Client: The target is an acylphosphatase from the PVC group, or possibly one domain of it: MPLVRRRYFFSGHVQGVGFRATCRHLAGGYQVLGHVRNLSDGRVELLAEGSSAEIDRLIEAIKSEMGHYIRETTVHDEPCGEPALTSFAIRL

The starting antibody Fv is: VH: EVQLVESGGGLVQPKGSLKLSCAASGFLFDVHGMNWVRQAPGKGLEWVARIRSKPFSYVTYYADSVKDRFTISRDDSQSMLYLQMNNLKTEDTAMYYCVRGNSDYWGQGTSVTVSS VL: DIQMTQSPASLSASVGETVTITCRASGNINNILAWFQQKQGKSPQLLVYNADLLKDGVPSRFSGSGSGTQYSLKINSLQPEDFGSYYCQHPTLYSWTFGGGTKLEIK

In silico complex, binder last:
Amino acid sequence: MPLVRRRYFFSGHVQGVGFRATCRHLAGGYQVLGHVRNLSDGRVELLAEGSSAEIDRLIEAIKSEMGHYIRETTVHDEPCGEPALTSFAIRL
Amino acid sequence: EVQLVESGGGLVQPKGSLKLSCAASGFLFDVHGMNWVRQAPGKGLEWVARIRSKPFSYVTYYADSVKDRFTISRDDSQSMLYLQMNNLKTEDTAMYYCVRGNSDYWGQGTSVTVSS
Amino acid sequence: DIQMTQSPASLSASVGETVTITCRASGNINNILAWFQQKQGKSPQLLVYNADLLKDGVPSRFSGSGSGTQYSLKINSLQPEDFGSYYCQHPTLYSWTFGGGTKLEIK
Repeated sequence: MPLVRRRYFFSGHVQGVGFRATCRHLAGGYQVLGHVRNLSDGRVELLAEGSSAEIDRLIEAIKSEMGHYIRETTVHDEPCGEPALTSFAIRL
Repeated sequence: EVQLVESGGGLVQPKGSLKLSCAASGFLFDVHGMNWVRQAPGKGLEWVARIRSKPFSYVTYYADSVKDRFTISRDDSQSMLYLQMNNLKTEDTAMYYCVRGNSDYWGQGTSVTVSS
Repeated sequence: DIQMTQSPASLSASVGETVTITCRASGNINNILAWFQQKQGKSPQLLVYNADLLKDGVPSRFSGSGSGTQYSLKINSLQPEDFGSYYCQHPTLYSWTFGGGTKLEIK
């Protein structure tokens, strides 16, 4: 399965509610690398690299757990591999 | 299309047991937390129990009114949600709904009547 | 624990009227609130989430509003299919709390 890299942005009541910790924890259950971090504009950024199927499973899981907190989700495709990813982490 | 189909309801005597099932289709069942919600005849909605997905080790939560009597469980390979109800009381008489974790889809319900 | 107080408990209205149902939380719930419609003999259906976002397919005559502890569901130009019961809900990661419900009846 080809690897893809996607950047997600979540808006809503997504900071200060355990959202990043939930995303990091969920990512450990799927074959996805990347990061999650708070943005200064109040959104949360999630970078994911993996098969499109694994990324979709992670995103659906996040929405199932935290959907009540999310107002909008946007996504952008990016080229894979730069920078190389070795884990899924919370970033500052 | 998302579908949730409950079954296993019926008439049972007090202190009896009953196991409800919910068959899920049309979505990735295993990535969702799942819930049971009930509604006594002519009354409002009452949340009963929740079970989280595998990454959260299937952790469960219960309303105080059913704690220690009801057990929520799931079988991800079969896309099934269950509610084992033990030591039933007349106040457990209700329609029981299977509900997806973000409350966006509800089954049609299965009726449980607890009566002597 | 957050308690949800919904009012009124019942409401009579005619087709074409506008009605408002309210839900008050015992503490700030930060717009983490949903509204459900339940028609007689049917399961509840989600109408509004995040206090003011309509679920896809819900008619625009429904609208949610509020902040902090006070929230409302407004139904403009009531249609015959709108009669039934309405519930607010505050969901948390651990449990869900429903308001007591509002029965909307034809006058």

Consultant: Every structure and outcome here is a computed prediction, and none is an assay measurement.

Client: Numbering each chain sequentially, what does Leu53Asn in the light chain (LC) do?

Consultant: It is predicted to impair binding. Leu53, in CDR-L2, rests against target Arg71. Asparagine keeps that contact and adds hydrogen bonds to the arginine, including its backbone. However, LC Asn50 loses its bond to the target Ile70 backbone, and contacts with target Arg57 and Met66 disappear. The new bonds apparently do not repay those losses.

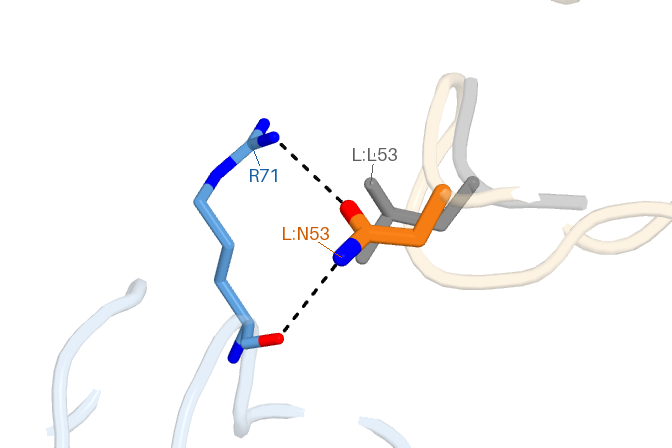
LC Leu53Asn beside target Arg71, with the old side chain gray, the new one orange and target residues blue. Dashes in these pictures mark polar contacts in a single prediction; the discussion ignores those that don't recur across predictions.

Client: What about Ser103Leu in the heavy chain (HC)?

Consultant: The modelled interaction gets weaker. This CDR-H3 serine only grazes target His68, and leucine finds no lasting contact despite its size. LC Leu93 also comes away from target Met66.

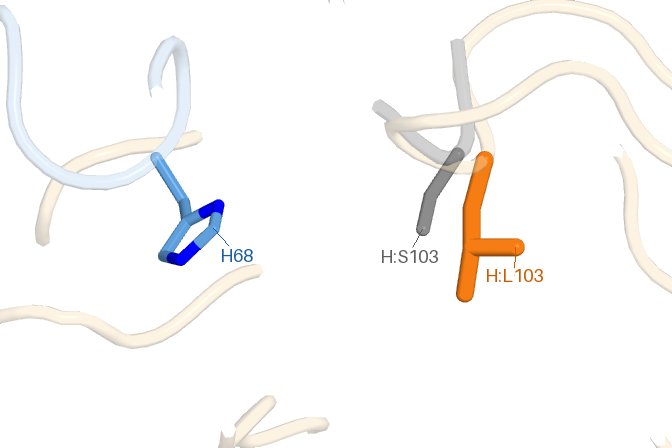
HC Ser103Leu with target His68.

Client: And LC Pro91Phe, in CDR-L3?

Consultant: That mutant is a poorer predicted binder. Both residues lie against target His68, but with phenylalanine HC Gly33 loses its backbone hydrogen bond to target Ser64, and contacts with target Arg57 and Arg71 go too. The rigid aromatic ring may shift how the antibody sits.

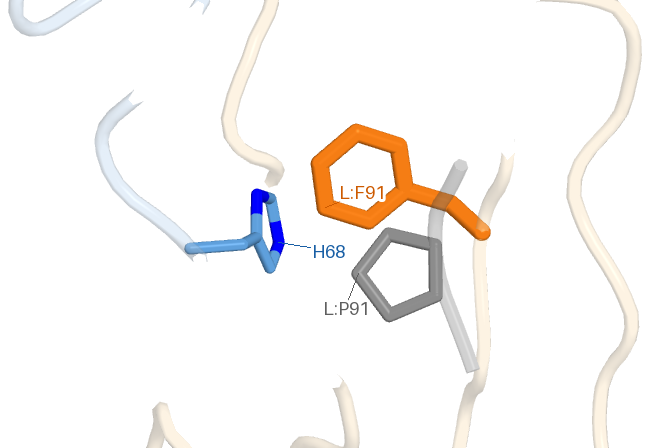
LC Pro91Phe with target His68.

Client: How does HC Phe56His fare?

Consultant: The calculation strongly disfavors it. From CDR-H2, phenylalanine covers target His25, Leu26 and Glu65. With histidine, the complex cannot be placed reliably, so there are no new contacts to interpret. A more polar ring plausibly suits the surface around Leu26 poorly.

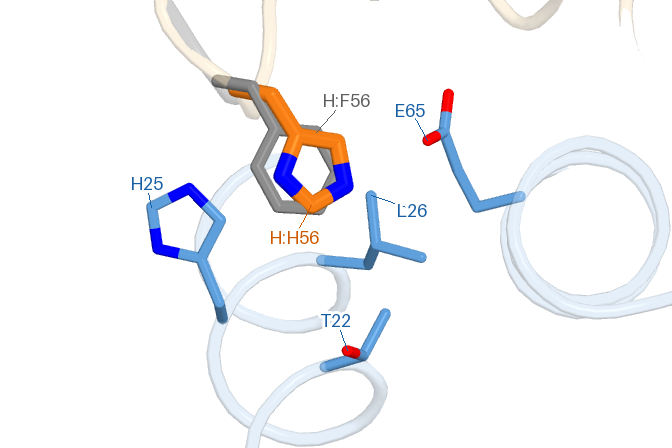
HC Phe56His with target Thr22, His25, Leu26 and Glu65.

Client: What happens with LC Ile32Gln?

Consultant: The modelled interaction gets much weaker. Isoleucine in CDR-L1 nestles among target His13, His68 and Tyr69, whereas glutamine keeps only the tyrosine. LC Asn50 also loses contact with target Arg71. This cluster of rings seems to suit a branched, nonpolar partner.

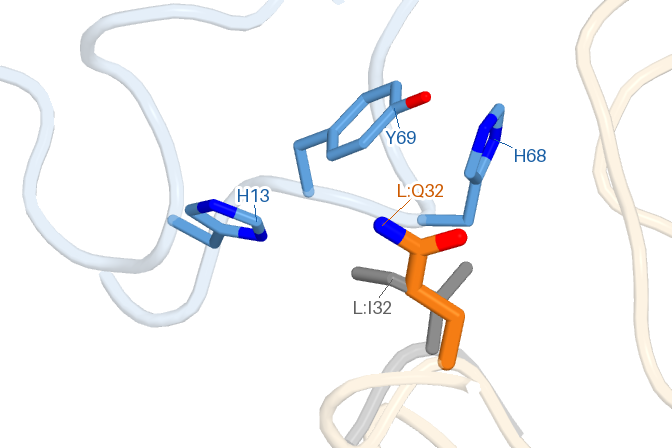
LC Ile32Gln with target His13, His68 and Tyr69.

Client: What does HC Pro55Ala do?

Consultant: It is disfavored by the calculation. This CDR-H2 proline touches target Leu26 and hydrogen-bonds through its backbone to target His25. Alanine retains the bond but loses the leucine, and HC Val31 parts from target Tyr30 and Arg57. The ring probably supplies both contact surface and a stiffer loop.

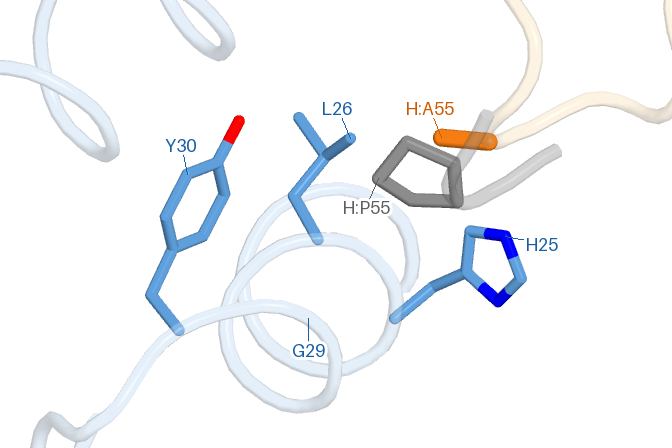
HC Pro55Ala with target His25, Leu26, Gly29 and Tyr30.

Client: Back at HC position 56, what about Phe56Trp?

Consultant: Predicted binding is about unchanged. Tryptophan keeps phenylalanine's partners, reaches target Thr22 and hydrogen-bonds to target Glu65. Meanwhile, the bond from HC Gly33 to target Ser64 and the contact of LC Asn50 with target Arg71 are lost. Gains and losses may cancel, and the substitution is not kept.

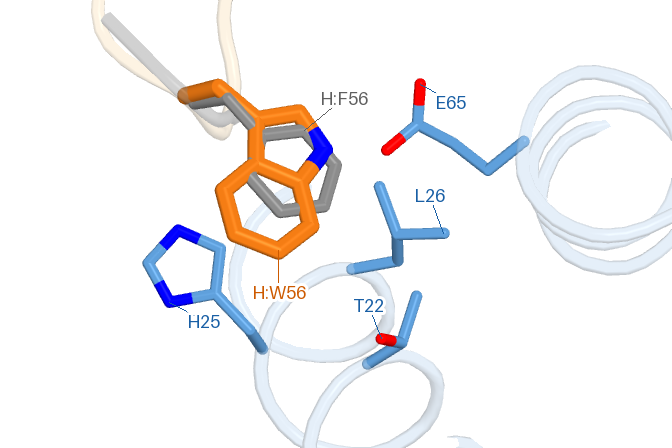
HC Phe56Trp with target Thr22, His25, Leu26 and Glu65.

Client: And HC Leu28Ala, in CDR-H1?

Consultant: The calculation finds little difference. Leucine leans on target Arg57 and Glu60, which alanine only brushes, so that packing appears to contribute little. The parent sequence stays as it is.

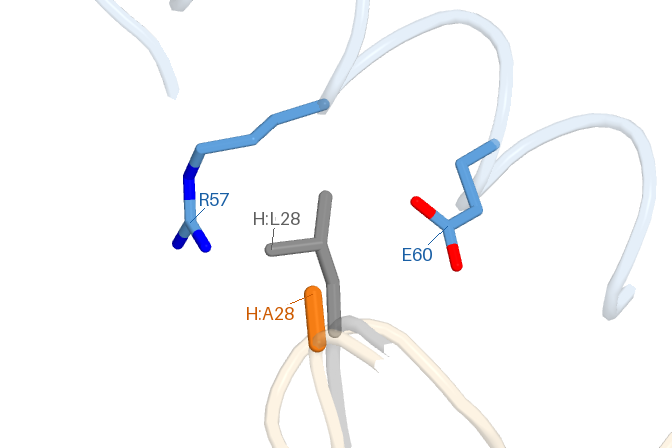
HC Leu28Ala with target Arg57 and Glu60.

Client: How about HC His32Arg?

Consultant: It is predicted to impair binding severely. Histidine in CDR-H1 fits against target Glu60 and Ser64 and hydrogen-bonds to both. Arginine might seem a natural partner for glutamate, yet the mutant yields no trustworthy arrangement of the complex. Fit may matter more here than charge.

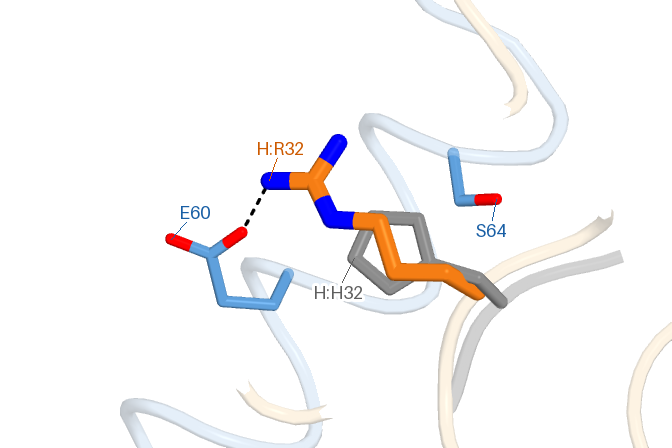
HC His32Arg with target Glu60 and Ser64.

Client: What about its neighbor, with HC Val31Gln?

Consultant: That is a far poorer predicted binder. Valine sits among target Tyr30, Arg57, Glu60 and Ala61. Glutamine leaves the binding geometry uncertain, so I can only infer that a longer, polar side chain does not fit this niche.

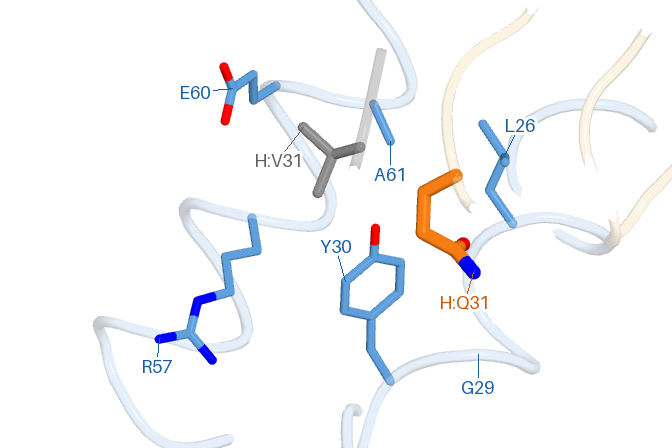
HC Val31Gln with target Leu26, Gly29, Tyr30, Arg57, Glu60 and Ala61.

Client: What is the effect of LC Asp52Tyr?

Consultant: The modelled interaction weakens. Aspartate in CDR-L2 forms a salt bridge with target Arg71. Tyrosine removes the negative charge and makes no persistent contact in return, which likely explains the result.

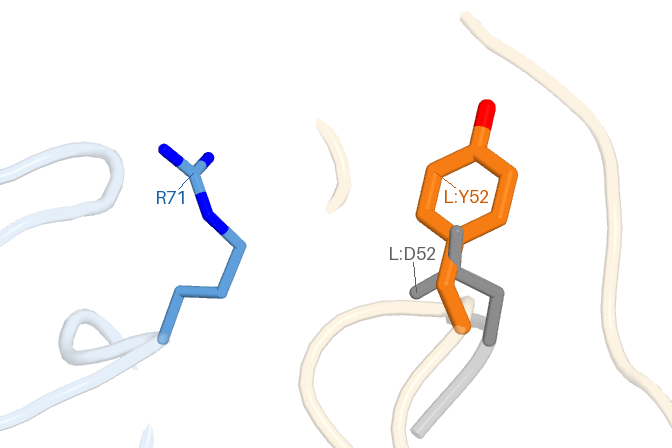
LC Asp52Tyr with target Arg71.

Client: And LC Asn50Gly, in the same loop?

Consultant: The calculation disfavors it. Asparagine hydrogen-bonds to the backbone of target His68 and Ile70 and lies against Arg71. Glycine, with no side chain, merely skims His68, and LC Asn30 loses target His13. The amide seems to help anchor the LC to this stretch of backbone.

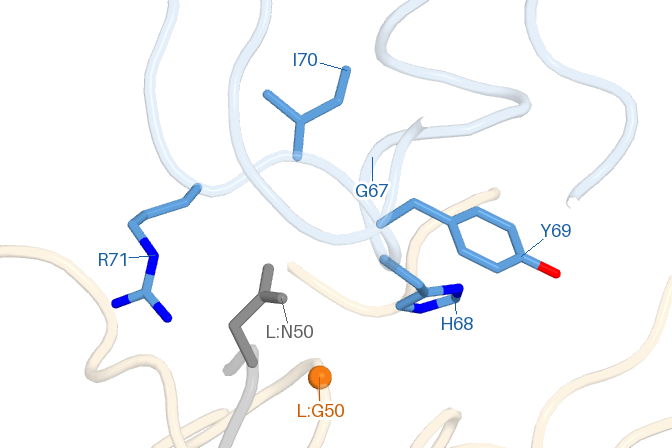
LC Asn50Gly with target Gly67, His68, Tyr69, Ile70 and Arg71.

Client: How does HC His32Tyr compare with the parent sequence?

Consultant: It is a much poorer predicted binder. Tyrosine still touches target Glu60 and Ser64 but hydrogen-bonds only to the glutamate. HC Val31 gains a backbone bond to Ser64 while losing target Tyr30 and Arg57. Together with the arginine mutant, this suggests that longer side chains disturb a snug site.

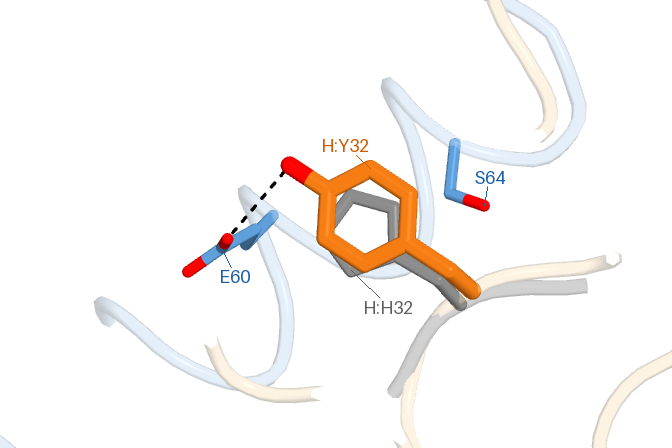
HC His32Tyr with target Glu60 and Ser64.

Client: What does HC Gly33Thr do?

Consultant: The modelled interaction gets stronger. Threonine preserves this CDR-H1 position's backbone hydrogen bond to target Ser64 and adds a bond to target Glu65, while HC Pro55 gains contact with target Gly29. A small side chain with a hydroxyl seems well matched to the nearby carboxylate. This mutant becomes the parent sequence.

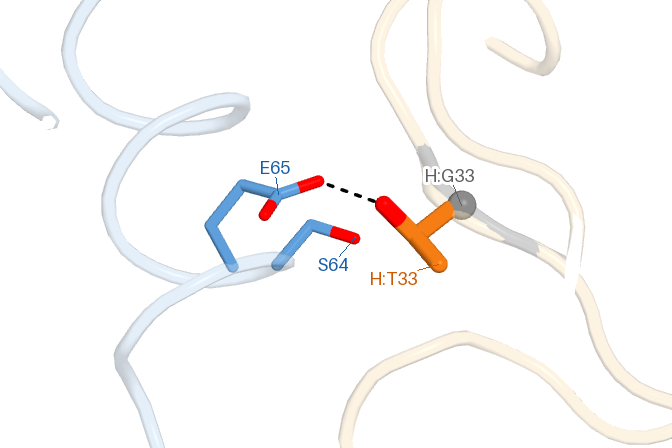
HC Gly33Thr with target Ser64 and Glu65.

Client: On that background, what about LC Pro91Met?

Consultant: Predicted binding stays about level. Methionine touches target His68 as proline does, and HC Asn102 picks up target Gly67. A flexible chain may be easier to accommodate than phenylalanine's ring, but it brings no clear benefit, so proline stays.

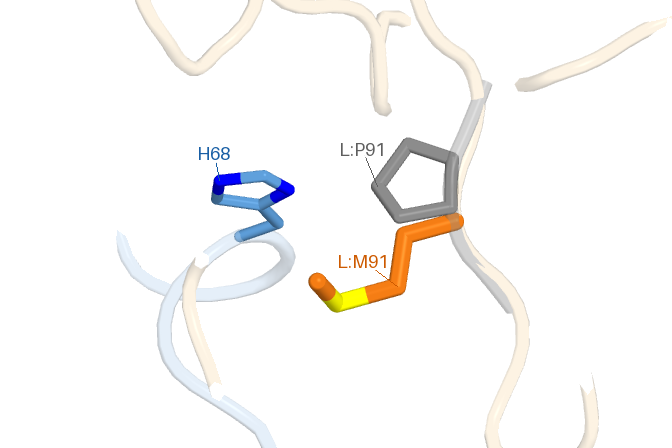
LC Pro91Met with target His68.

Client: And HC Pro55Ser?

Consultant: The calculation heavily disfavors it. In the current parent sequence, proline contacts target Leu26, Gly29 and Tyr30. Serine loses them all, keeping just the backbone bond to target His25. HC Val31 also loses target Arg57, and LC Asn50 its bond to target His68. As with alanine, the missing ring is the likely cause.

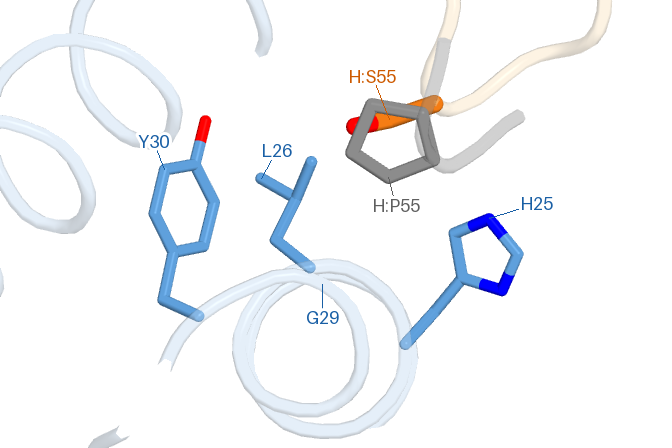
HC Pro55Ser with target His25, Leu26, Gly29 and Tyr30.

Client: What happens with LC Asp52Gln?

Consultant: It is predicted to impair binding. The salt bridge to target Arg71 dwindles to a glancing contact, and LC Asn50 loses its hold on target His68, Ile70 and Arg71. Neither neutral replacement matches aspartate, which points to the importance of its charge.

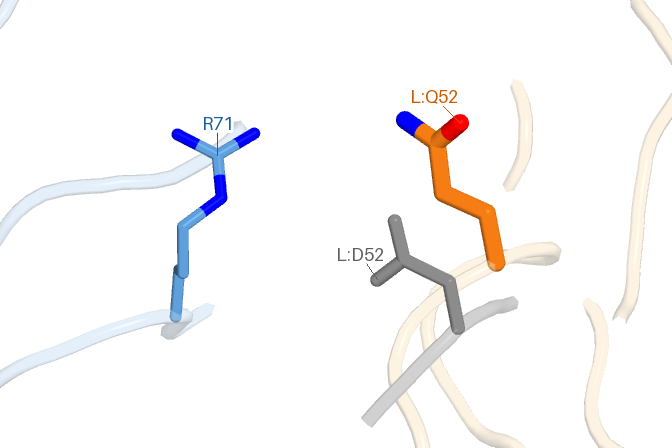
LC Asp52Gln with target Arg71.

Client: How does HC Phe56Leu fare?

Consultant: It is a better predicted binder, and the substitution is kept. Leucine holds on to target Leu26 and Glu65 but gives up His25, as does the HC Pro55 backbone. LC Asn50 gains a backbone hydrogen bond to target Arg71. The contacts do not fully explain the gain, but alongside histidine and tryptophan it suggests that hydrophobic character matters here and an aromatic ring is optional.

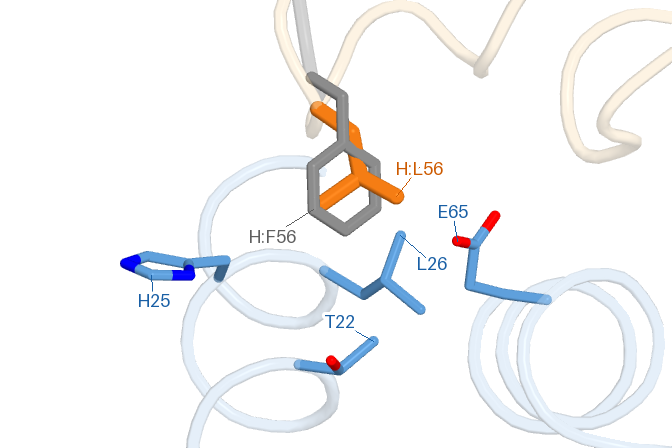
HC Phe56Leu with target Thr22, His25, Leu26 and Glu65.

Client: Which design comes out best overall?

Consultant: The one combining HC Gly33Thr and HC Phe56Leu. It is a far better predicted binder than the starting antibody, and its interface is modelled with confidence.

Its sequence is: VH: EVQLVESGGGLVQPKGSLKLSCAASGFLFDVHTMNWVRQAPGKGLEWVARIRSKPLSYVTYYADSVKDRFTISRDDSQSMLYLQMNNLKTEDTAMYYCVRGNSDYWGQGTSVTVSS VL: DIQMTQSPASLSASVGETVTITCRASGNINNILAWFQQKQGKSPQLLVYNADLLKDGVPSRFSGSGSGTQYSLKINSLQPEDFGSYYCQHPTLYSWTFGGGTKLEIK

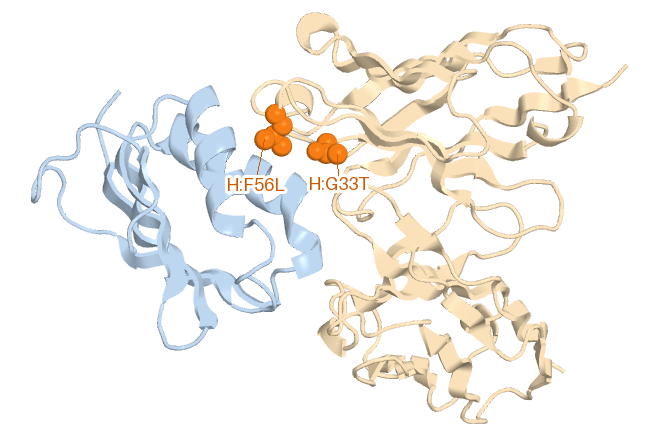
The whole final complex, with the target pale blue, the binder pale orange and side chains that differ from the start as orange spheres.

Client: So what does this target want from a binder?

Consultant: Along the target helix bearing Glu60, Ser64 and Glu65, the predictions favor a close fit from CDR-H1: compact, nonpolar HC Val31, hydrogen-bonding His32 and the small hydroxyl of Thr33. Salt bridges surround these, from HC Asp30 to target Arg57 and from HC Arg50 and Arg52 to target Glu65, though no mutant tests them. Around target Leu26, the favored residues are proline at HC 55 and a hydrophobic side chain at HC 56, with leucine the best of those tried.

On the LC, the predictions favor nonpolar Ile32 against the target's histidine and tyrosine rings, the Asn50 amide against its backbone, and negatively charged Asp52 and nonpolar Leu53 beside target Arg71. HC 28 tolerates alanine, and LC 91 methionine.

They disfavor longer side chains at HC 31 and 32, polar replacements at the nonpolar contacts, loss of the HC 55 proline or the LC 52 charge, phenylalanine at LC 91 and leucine at HC 103. An added hydrogen bond is no guarantee of better predicted binding when contacts elsewhere are lost.